Designing a minibinder against the Trichoderma cell wall protein PhiA

Target sequence: MKFQIISAVSLLLSSVTAAPPPALRTFDVMALHSASPIHFAQMSAARSGLFLNLPQQNATCKGESSGHATFYIANEELVLYSCEGEKQKVFVDRSGMGQGIVGYITGSQSLPRYGESKGWRVDKDKNLFFKDAGLIACPHSIDGSWRIWLGLGFTAPGGNKDCLGMSARTLDNKTPISCHYT

Starting binder: QNEDEEEEVFRKYFGGLGDKEKNYFRYWLWGLPEEERKKLIEKLKKSDNPKEFEKKFEKYFKEYNKEFEKEQ

In silico complex, binder last:
Amino acid sequence: MKFQIISAVSLLLSSVTAAPPPALRTFDVMALHSASPIHFAQMSAARSGLFLNLPQQNATCKGESSGHATFYIANEELVLYSCEGEKQKVFVDRSGMGQGIVGYITGSQSLPRYGESKGWRVDKDKNLFFKDAGLIACPHSIDGSWRIWLGLGFTAPGGNKDCLGMSARTLDNKTPISCHYT
Amino acid sequence: QNEDEEEEVFRKYFGGLGDKEKNYFRYWLWGLPEEERKKLIEKLKKSDNPKEFEKKFEKYFKEYNKEFEKEQ
Repeated sequence: MKFQIISAVSLLLSSVTAAPPPALRTFDVMALHSASPIHFAQMSAARSGLFLNLPQQNATCKGESSGHATFYIANEELVLYSCEGEKQKVFVDRSGMGQGIVGYITGSQSLPRYGESKGWRVDKDKNLFFKDAGLIACPHSIDGSWRIWLGLGFTAPGGNKDCLGMSARTLDNKTPISCHYT
Repeated sequence: QNEDEEEEVFRKYFGGLGDKEKNYFRYWLWGLPEEERKKLIEKLKKSDNPKEFEKKFEKYFKEYNKEFEKEQ
């Protein structure tokens, strides 16, 4: 009896104290490319990739999901926002085989052999870059979506044709929803 | 195609590689155009011959092996 009551109170107190404010700028990402199917599309995360116009992302969230992914940058690493659970960290692969593929690893997963996770930045116009490279979107991905790649000048990265350059505009999200993307 | 089926085919052809190599080929495969990925997976499901897959991606394997050996 006494033990059960103490446990319930302890859980409630932990819940109240476990909701700190975000420590860093949290943001969503919007693609800008006028007169294209991706203009104003907001980025989502699924299957270790980042997408535009994905009908449904594979995410478990603490609240009502917008259907988009929310991020922050810490120590030059782009991280999917979550208050708890395993950290999900974005990487790129700039090698000849990787050709600018963008993905994310979860928790203790190793980066791919040529994966890089440090070098993410937001410029004065609020656009997201990896070092000096911008993002591109490649069509005909899962469910008719566009997959995000790093723009390294390849005409058909990973065999993907008709990719479009874009500005990856970061939009402040001061009420981020904690999600785990799968 | 079923995501679990694609993962099972991946394990059949790449499961003997180390973790970093598996992750490299995993995200490379998932980065293909959707229609091309589905065609490849379907072809692999019908084949018990891993060498058929290797022939299709021979140039990519050659480039990967060069980069891997440089790090050894």

Nothing was measured in a lab: the structures, and the effect assigned to each change, are computer predictions.

Step 1. Leucine in place of Glu63, in the binder's fourth helix, was predicted to diminish binding. Neither version could be placed confidently on the target, so contacts offered no explanation. The starting design remained the template, the best design so far, on which the next change was made.

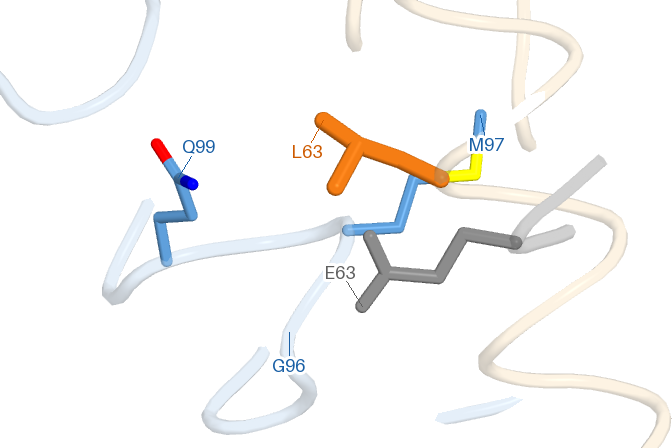
Leucine in place of Glu63 with target Gly96, Met97 and Gln99; close-ups show the old side chain in gray, the new in orange and target residues in blue. The close-ups each come from a single predicted structure, whose polar contacts are dashed; some don't hold up in repeat predictions, and the text doesn't count them.

Step 2. Aspartate in place of Glu21, in helix 2, was predicted to boost binding and was kept. The binder now had a credible pose, with Asp21 forming a salt bridge to the target's Arg113. Both side chains are acidic, so the shorter one may have positioned its charge better.

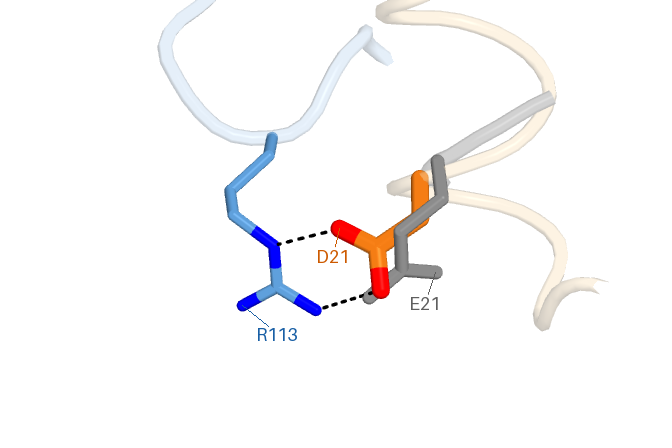
Aspartate in place of Glu21, with target Arg113.

Step 3. Glutamate in place of Arg37, in helix 3, diminished predicted binding, and the template stood. Arg37 had lain near the target's Arg47, so reversing its charge might have relieved repulsion. Instead the pose became uncertain, which that pairing did not explain.

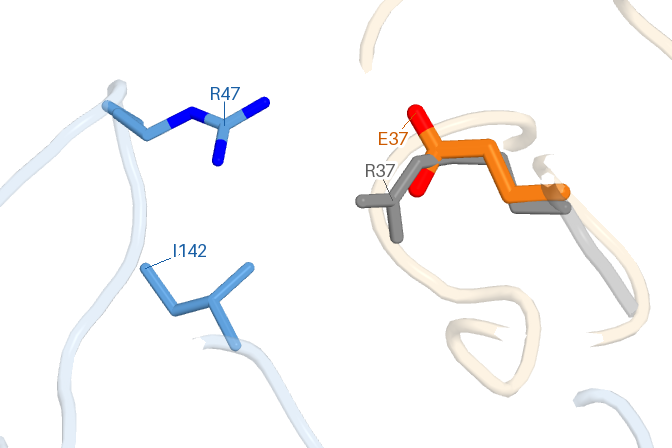
Glutamate in place of Arg37, with target Arg47 and Ile142.

Step 4. Asparagine in place of Leu32, in the loop after helix 2, was predicted to diminish binding sharply and was dropped. Leu32 had only grazed the target's Gly158 and Asn160, yet without it no reliable pose emerged. Its hydrophobic side chain may have supported the binder's own fold.

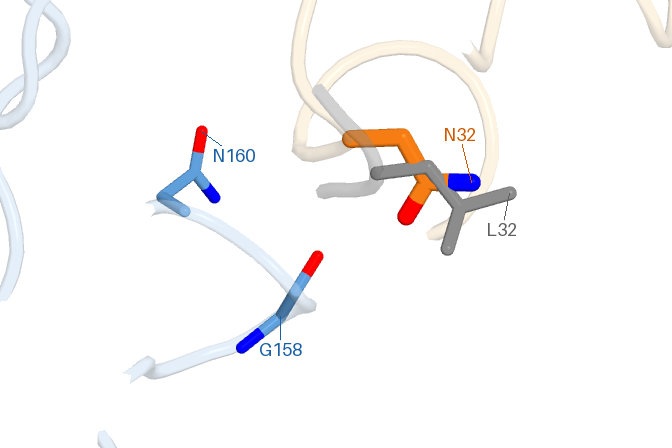
Asparagine in place of Leu32, with target Gly158 and Asn160.

Step 5. Threonine in place of Tyr27, in helix 2, boosted predicted binding and entered the template. The tyrosine had rested against the target's Ser48, Phe91 and Pro112 and hydrogen-bonded to the backbone of its Tyr104. Threonine packed against target Phe91 and Ile101, while the binder's Glu34 gained a backbone-to-backbone hydrogen bond with target His140. A compact side chain probably seated the helix better on this hydrophobic patch.

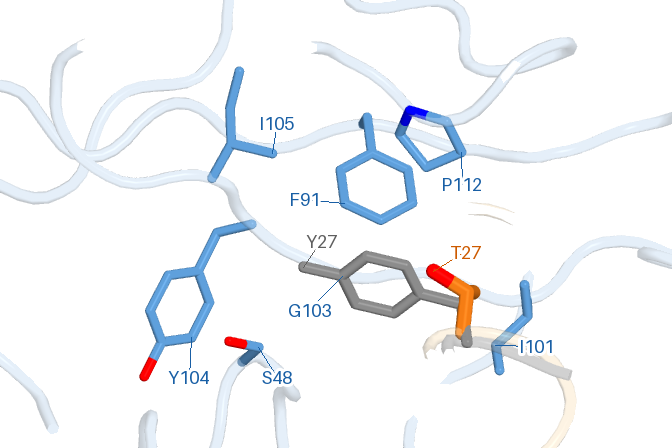
Threonine in place of Tyr27, with target residues including Ser48, Phe91, Ile101, Tyr104 and Pro112.

Step 6. With asparagine in place of Arg37, predicted binding diminished, so arginine stayed. The change removed the like-charge pairing with target Arg47 but made no lasting contact of its own. Since acidic and neutral replacements both fared worse, the arginine may have had a role within the binder.

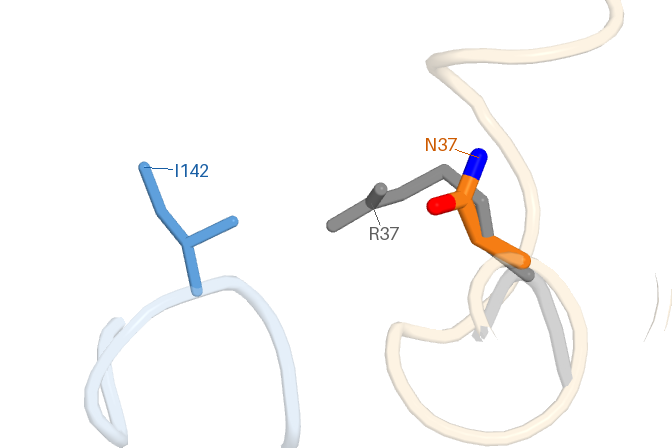
Asparagine in place of Arg37, with target Ile142.

Step 7. Arginine in place of Lys20, in helix 2, left predicted binding about the same and was not adopted. Both residues lay against the target's Arg113 and hydrogen-bonded to its backbone. The binder's Tyr60 also reached target Met97, without evident benefit.

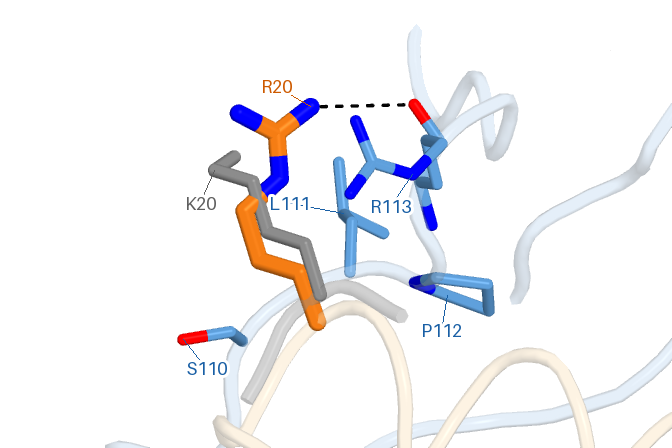
Arginine in place of Lys20, with target Ser110, Leu111, Pro112 and Arg113.

Step 8. Asparagine in place of Tyr64, in helix 4, was predicted to boost binding and was carried forward. Both residues touched the target's Met97, but now the binder's Tyr60 did too, and its Asn65 hydrogen-bonded to the backbone of target Gly96 and Met97. Removing the bulky ring may have let the helix settle against this loop.

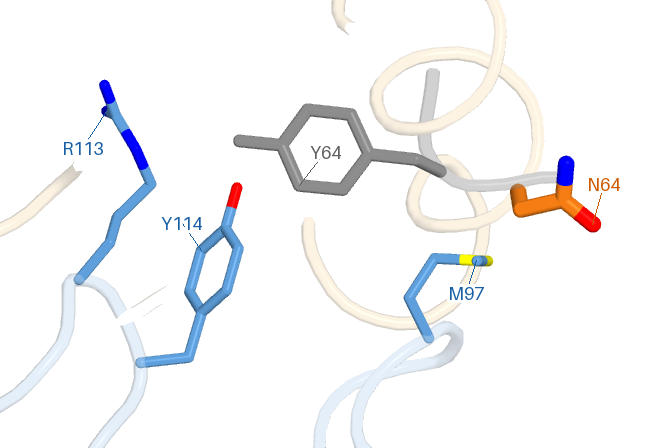
Asparagine in place of Tyr64, with target Met97, Arg113 and Tyr114.

Step 9. Phenylalanine in place of Trp28, in helix 2, diminished predicted binding and was set aside. The smaller ring still met target Met97, but the binder's Asn64 lost contact with that methionine, and its Phe68 with target Tyr114. Tryptophan's bulk perhaps held the neighboring contacts in position.

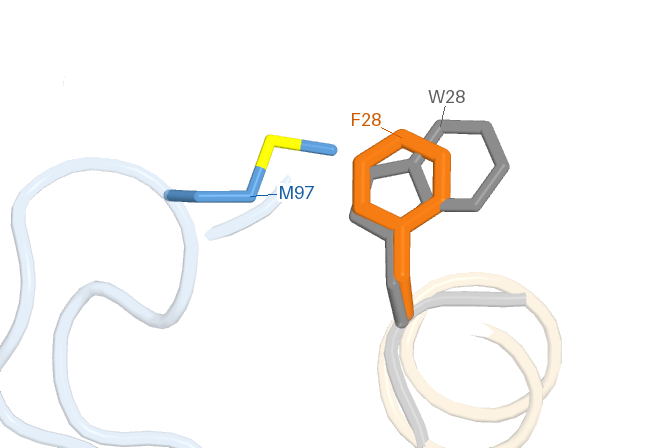
Phenylalanine in place of Trp28, with target Met97.

Step 10. Aspartate in place of Glu3, methionine in place of Asn23, leucine in place of Trp30 and lysine in place of Glu35 were together predicted to boost binding, giving a new template. Near the binder's N-terminus, Asp3 kept the salt bridge to target Arg47 but lost the packing. In helix 2, Met23 gave up a hydrogen bond to the backbone of target Ser110 while staying against target Pro112, a suitable nonpolar partner. Leu30 retained a backbone hydrogen bond to target Arg147, and position 35 still had no stable contact. No single change could be credited.

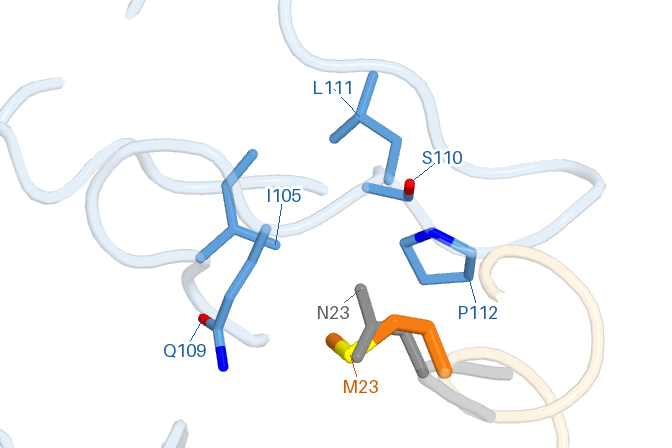
Methionine in place of Asn23, with target Ile105, Gln109, Ser110, Leu111 and Pro112.

Step 11. Glutamate in place of Lys20 made little difference to predicted binding, and the template was unchanged. The packing and backbone-to-backbone hydrogen bond with target Arg113 survived the charge reversal, suggesting that charge mattered little here.

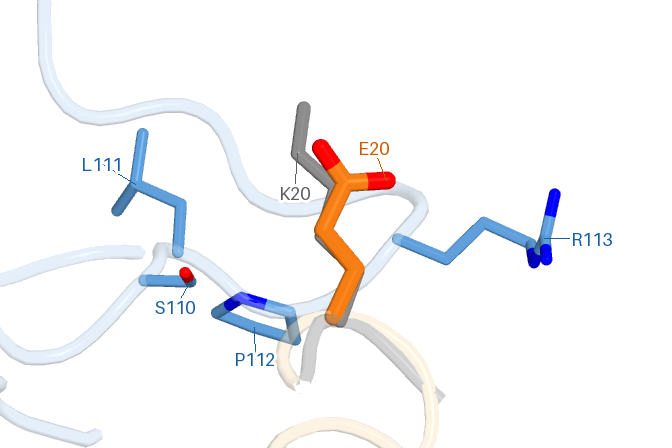
Glutamate in place of Lys20, with target Ser110, Leu111, Pro112 and Arg113.

Step 12. Phenylalanine in place of Trp28, serine in place of Pro33, leucine in place of Glu34 and lysine in place of Glu69 jointly diminished predicted binding, and none was kept. The pose shifted. Phe28 stayed on target Met97, and Ser33 traded packing on target Gly159 for a backbone hydrogen bond with Gly158. Leu34 lost glutamate's hydrogen bond to target His140 and its packing on Ser141 and Ile142, while Lys69 lost the hydrogen bond and packing with target Tyr114. The binder's Tyr24 also lost contacts. New packing on target Gly158 apparently did not compensate, though the blame could not be divided.

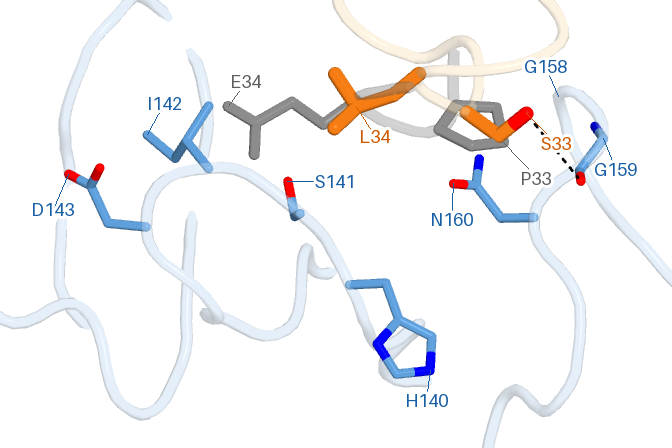
Serine in place of Pro33 and leucine in place of Glu34, with target His140 to Asp143 and Gly158 to Asn160.

Step 13. Phenylalanine in place of Trp28, alone on the current template, was predicted to diminish binding and was discarded. Contact with target Met97 persisted, but the binder's Tyr24 parted from target Asp93 and Ser95, and its Asn65 lost the hydrogen bond to target Gly96. As in step 9, the losses lay elsewhere, consistent with a supporting role for tryptophan.

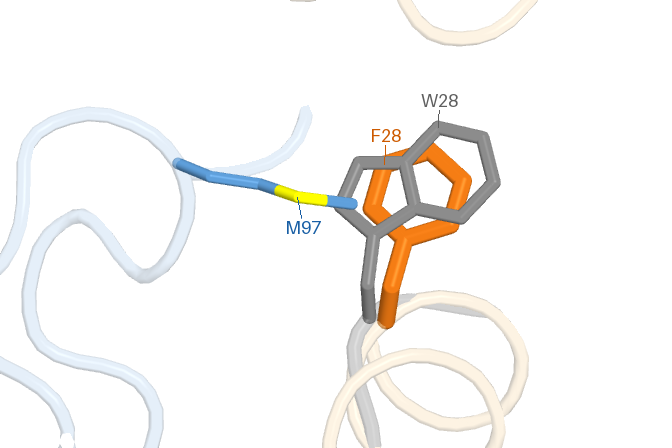
Phenylalanine in place of Trp28, with target Met97.

Step 14. Lysine in place of Leu30, in helix 2, scarcely altered predicted binding, so leucine stayed. Tryptophan, leucine and lysine all hydrogen-bonded to target Arg147 through their backbone, which probably explained the tolerance.

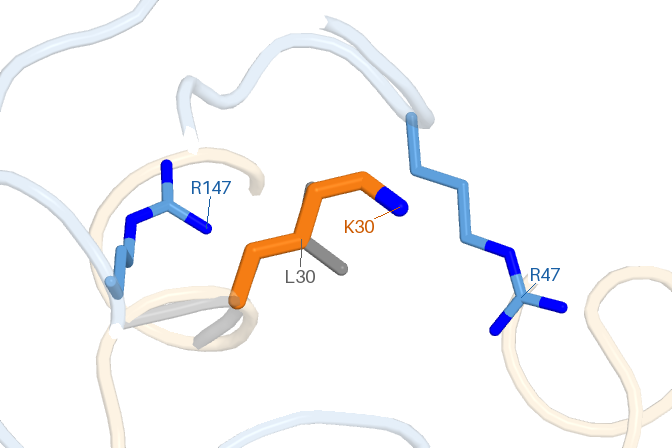
Lysine in place of Leu30, with target Arg47 and Arg147.

Step 15. Aspartate in place of Thr27 greatly diminished predicted binding and was rejected. Threonine had packed against target Phe91 and Ile101, whereas aspartate left no dependable pose. Small size was evidently not enough: burying a charge against these hydrophobic residues was probably costly.

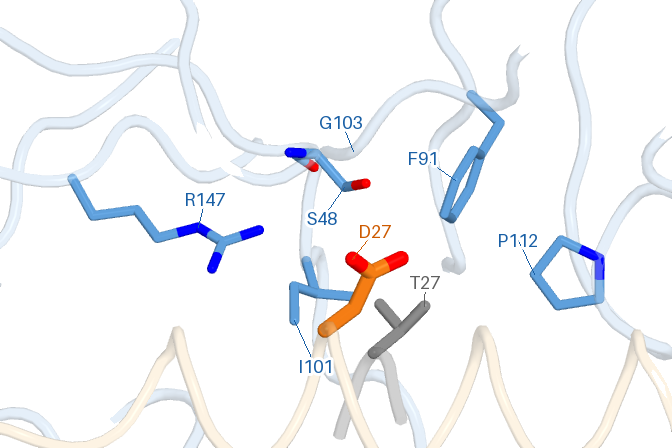
Aspartate in place of Thr27, with target residues including Phe91, Ile101 and Pro112.

Step 16. Glutamine in place of Met23, glutamate in place of Asn65 and glutamine in place of Phe68 were predicted, as a set, to diminish binding, and the template stood. Gln23 gained a hydrogen bond to the backbone of target Ser110. In helix 4, however, Glu65 lacked asparagine's bonds to the backbone of target Gly96 and Met97, and Gln68 touched target Ser95 and Gly96 but no longer Arg94 or Tyr114. The binder's Tyr24 lost contacts too. A looser fit around this target loop was a plausible cause, though no change was isolated.

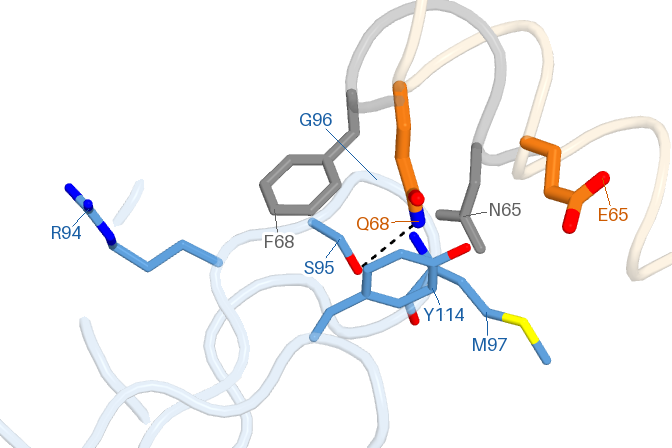
Glutamine in place of Phe68 and glutamate in place of Asn65, with target Arg94 to Met97 and Tyr114.

Step 17. Glutamate in place of Lys20, serine in place of Tyr24 and serine in place of Glu71 boosted predicted binding, and all were kept. In helix 2, Tyr24 had hydrogen-bonded to target Ser95 and packed against Asp93, Met97 and Pro112 to Tyr114; serine simply hydrogen-bonded to the backbone of target Arg113. The binder's Met23 now reached target Gln109 and Leu111, and its Asn65 packed against target Met97, perhaps because removing the ring made room. Glu20 kept the contacts of lysine and had been neutral alone, while position 71 made no persistent contact. That pointed to Ser24 without isolating it.

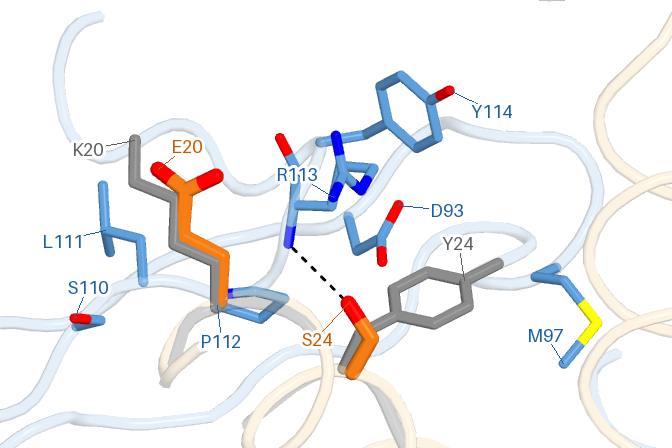
Serine in place of Tyr24 and glutamate in place of Lys20, with target Asp93, Met97 and Ser110 to Tyr114.

Step 18. Serine in place of Pro33, in the loop before helix 3, was predicted to diminish binding and was not retained. Proline had packed against target Gly159 and Asn160, whereas serine offered only a backbone hydrogen bond to Asn160. The rigid ring may have both shaped the binder's loop and fitted the target's.

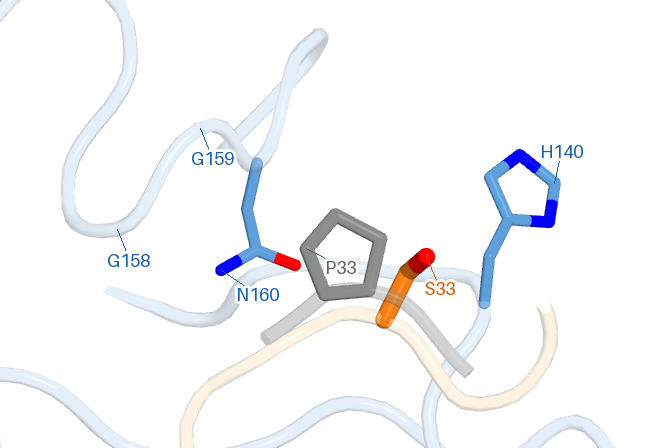
Serine in place of Pro33, with target His140, Gly158, Gly159 and Asn160.

The design from step 17 was the best overall, with a confidently modelled interface and far better predicted binding than the start.

Final binder: QNDDEEEEVFRKYFGGLGDEDKMSFRTWLLGLPEKERKKLIEKLKKSDNPKEFEKKFEKYFKENNKEFEKSQ

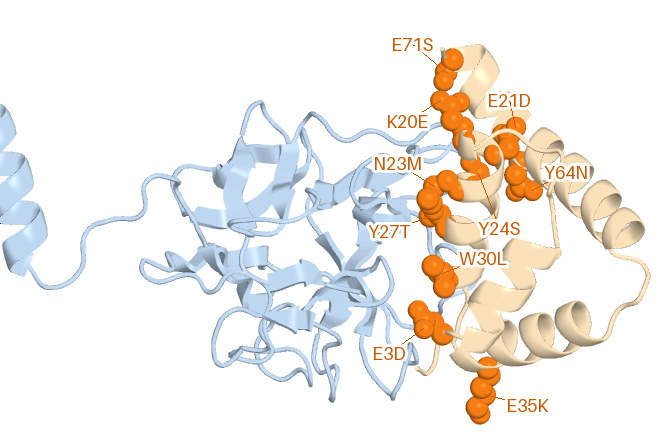
The final complex, with the target pale blue, the binder pale orange and side chains that differ from the start as orange spheres.

The predictions favored an interface carried mainly by binder helices 2 and 4. In helix 2, they preferred a compact, uncharged residue at 27 against target Phe91 and Ile101, tryptophan at 28 against target Met97, and aspartate at 21 paired with target Arg113. Met23 and a small Ser24 suited the target's Gln109 to Arg113 stretch, though each arrived alongside other changes. Positions 20 and 30 bonded through their backbones and tolerated varied side chains.

In helix 4, the predictions favored asparagine over tyrosine at 64. The best design also surrounded target Met97 with Phe57, Tyr60 and Phe61, hydrogen-bonded to its loop through Asn65, and met target Tyr114 with Phe68 and Glu69. Elsewhere, the binder's Pro33 fitted target Gly159 and Asn160, its Glu34 lay along target His140 to Asp143, and its Glu6 formed a salt bridge with target Arg47.

Predicted binding suffered most from a negative charge at 27 or a polar replacement for Leu32. The predictions also argued against shrinking Trp28, replacing Pro33 with serine, or removing Arg37 merely because it sat near another positive charge.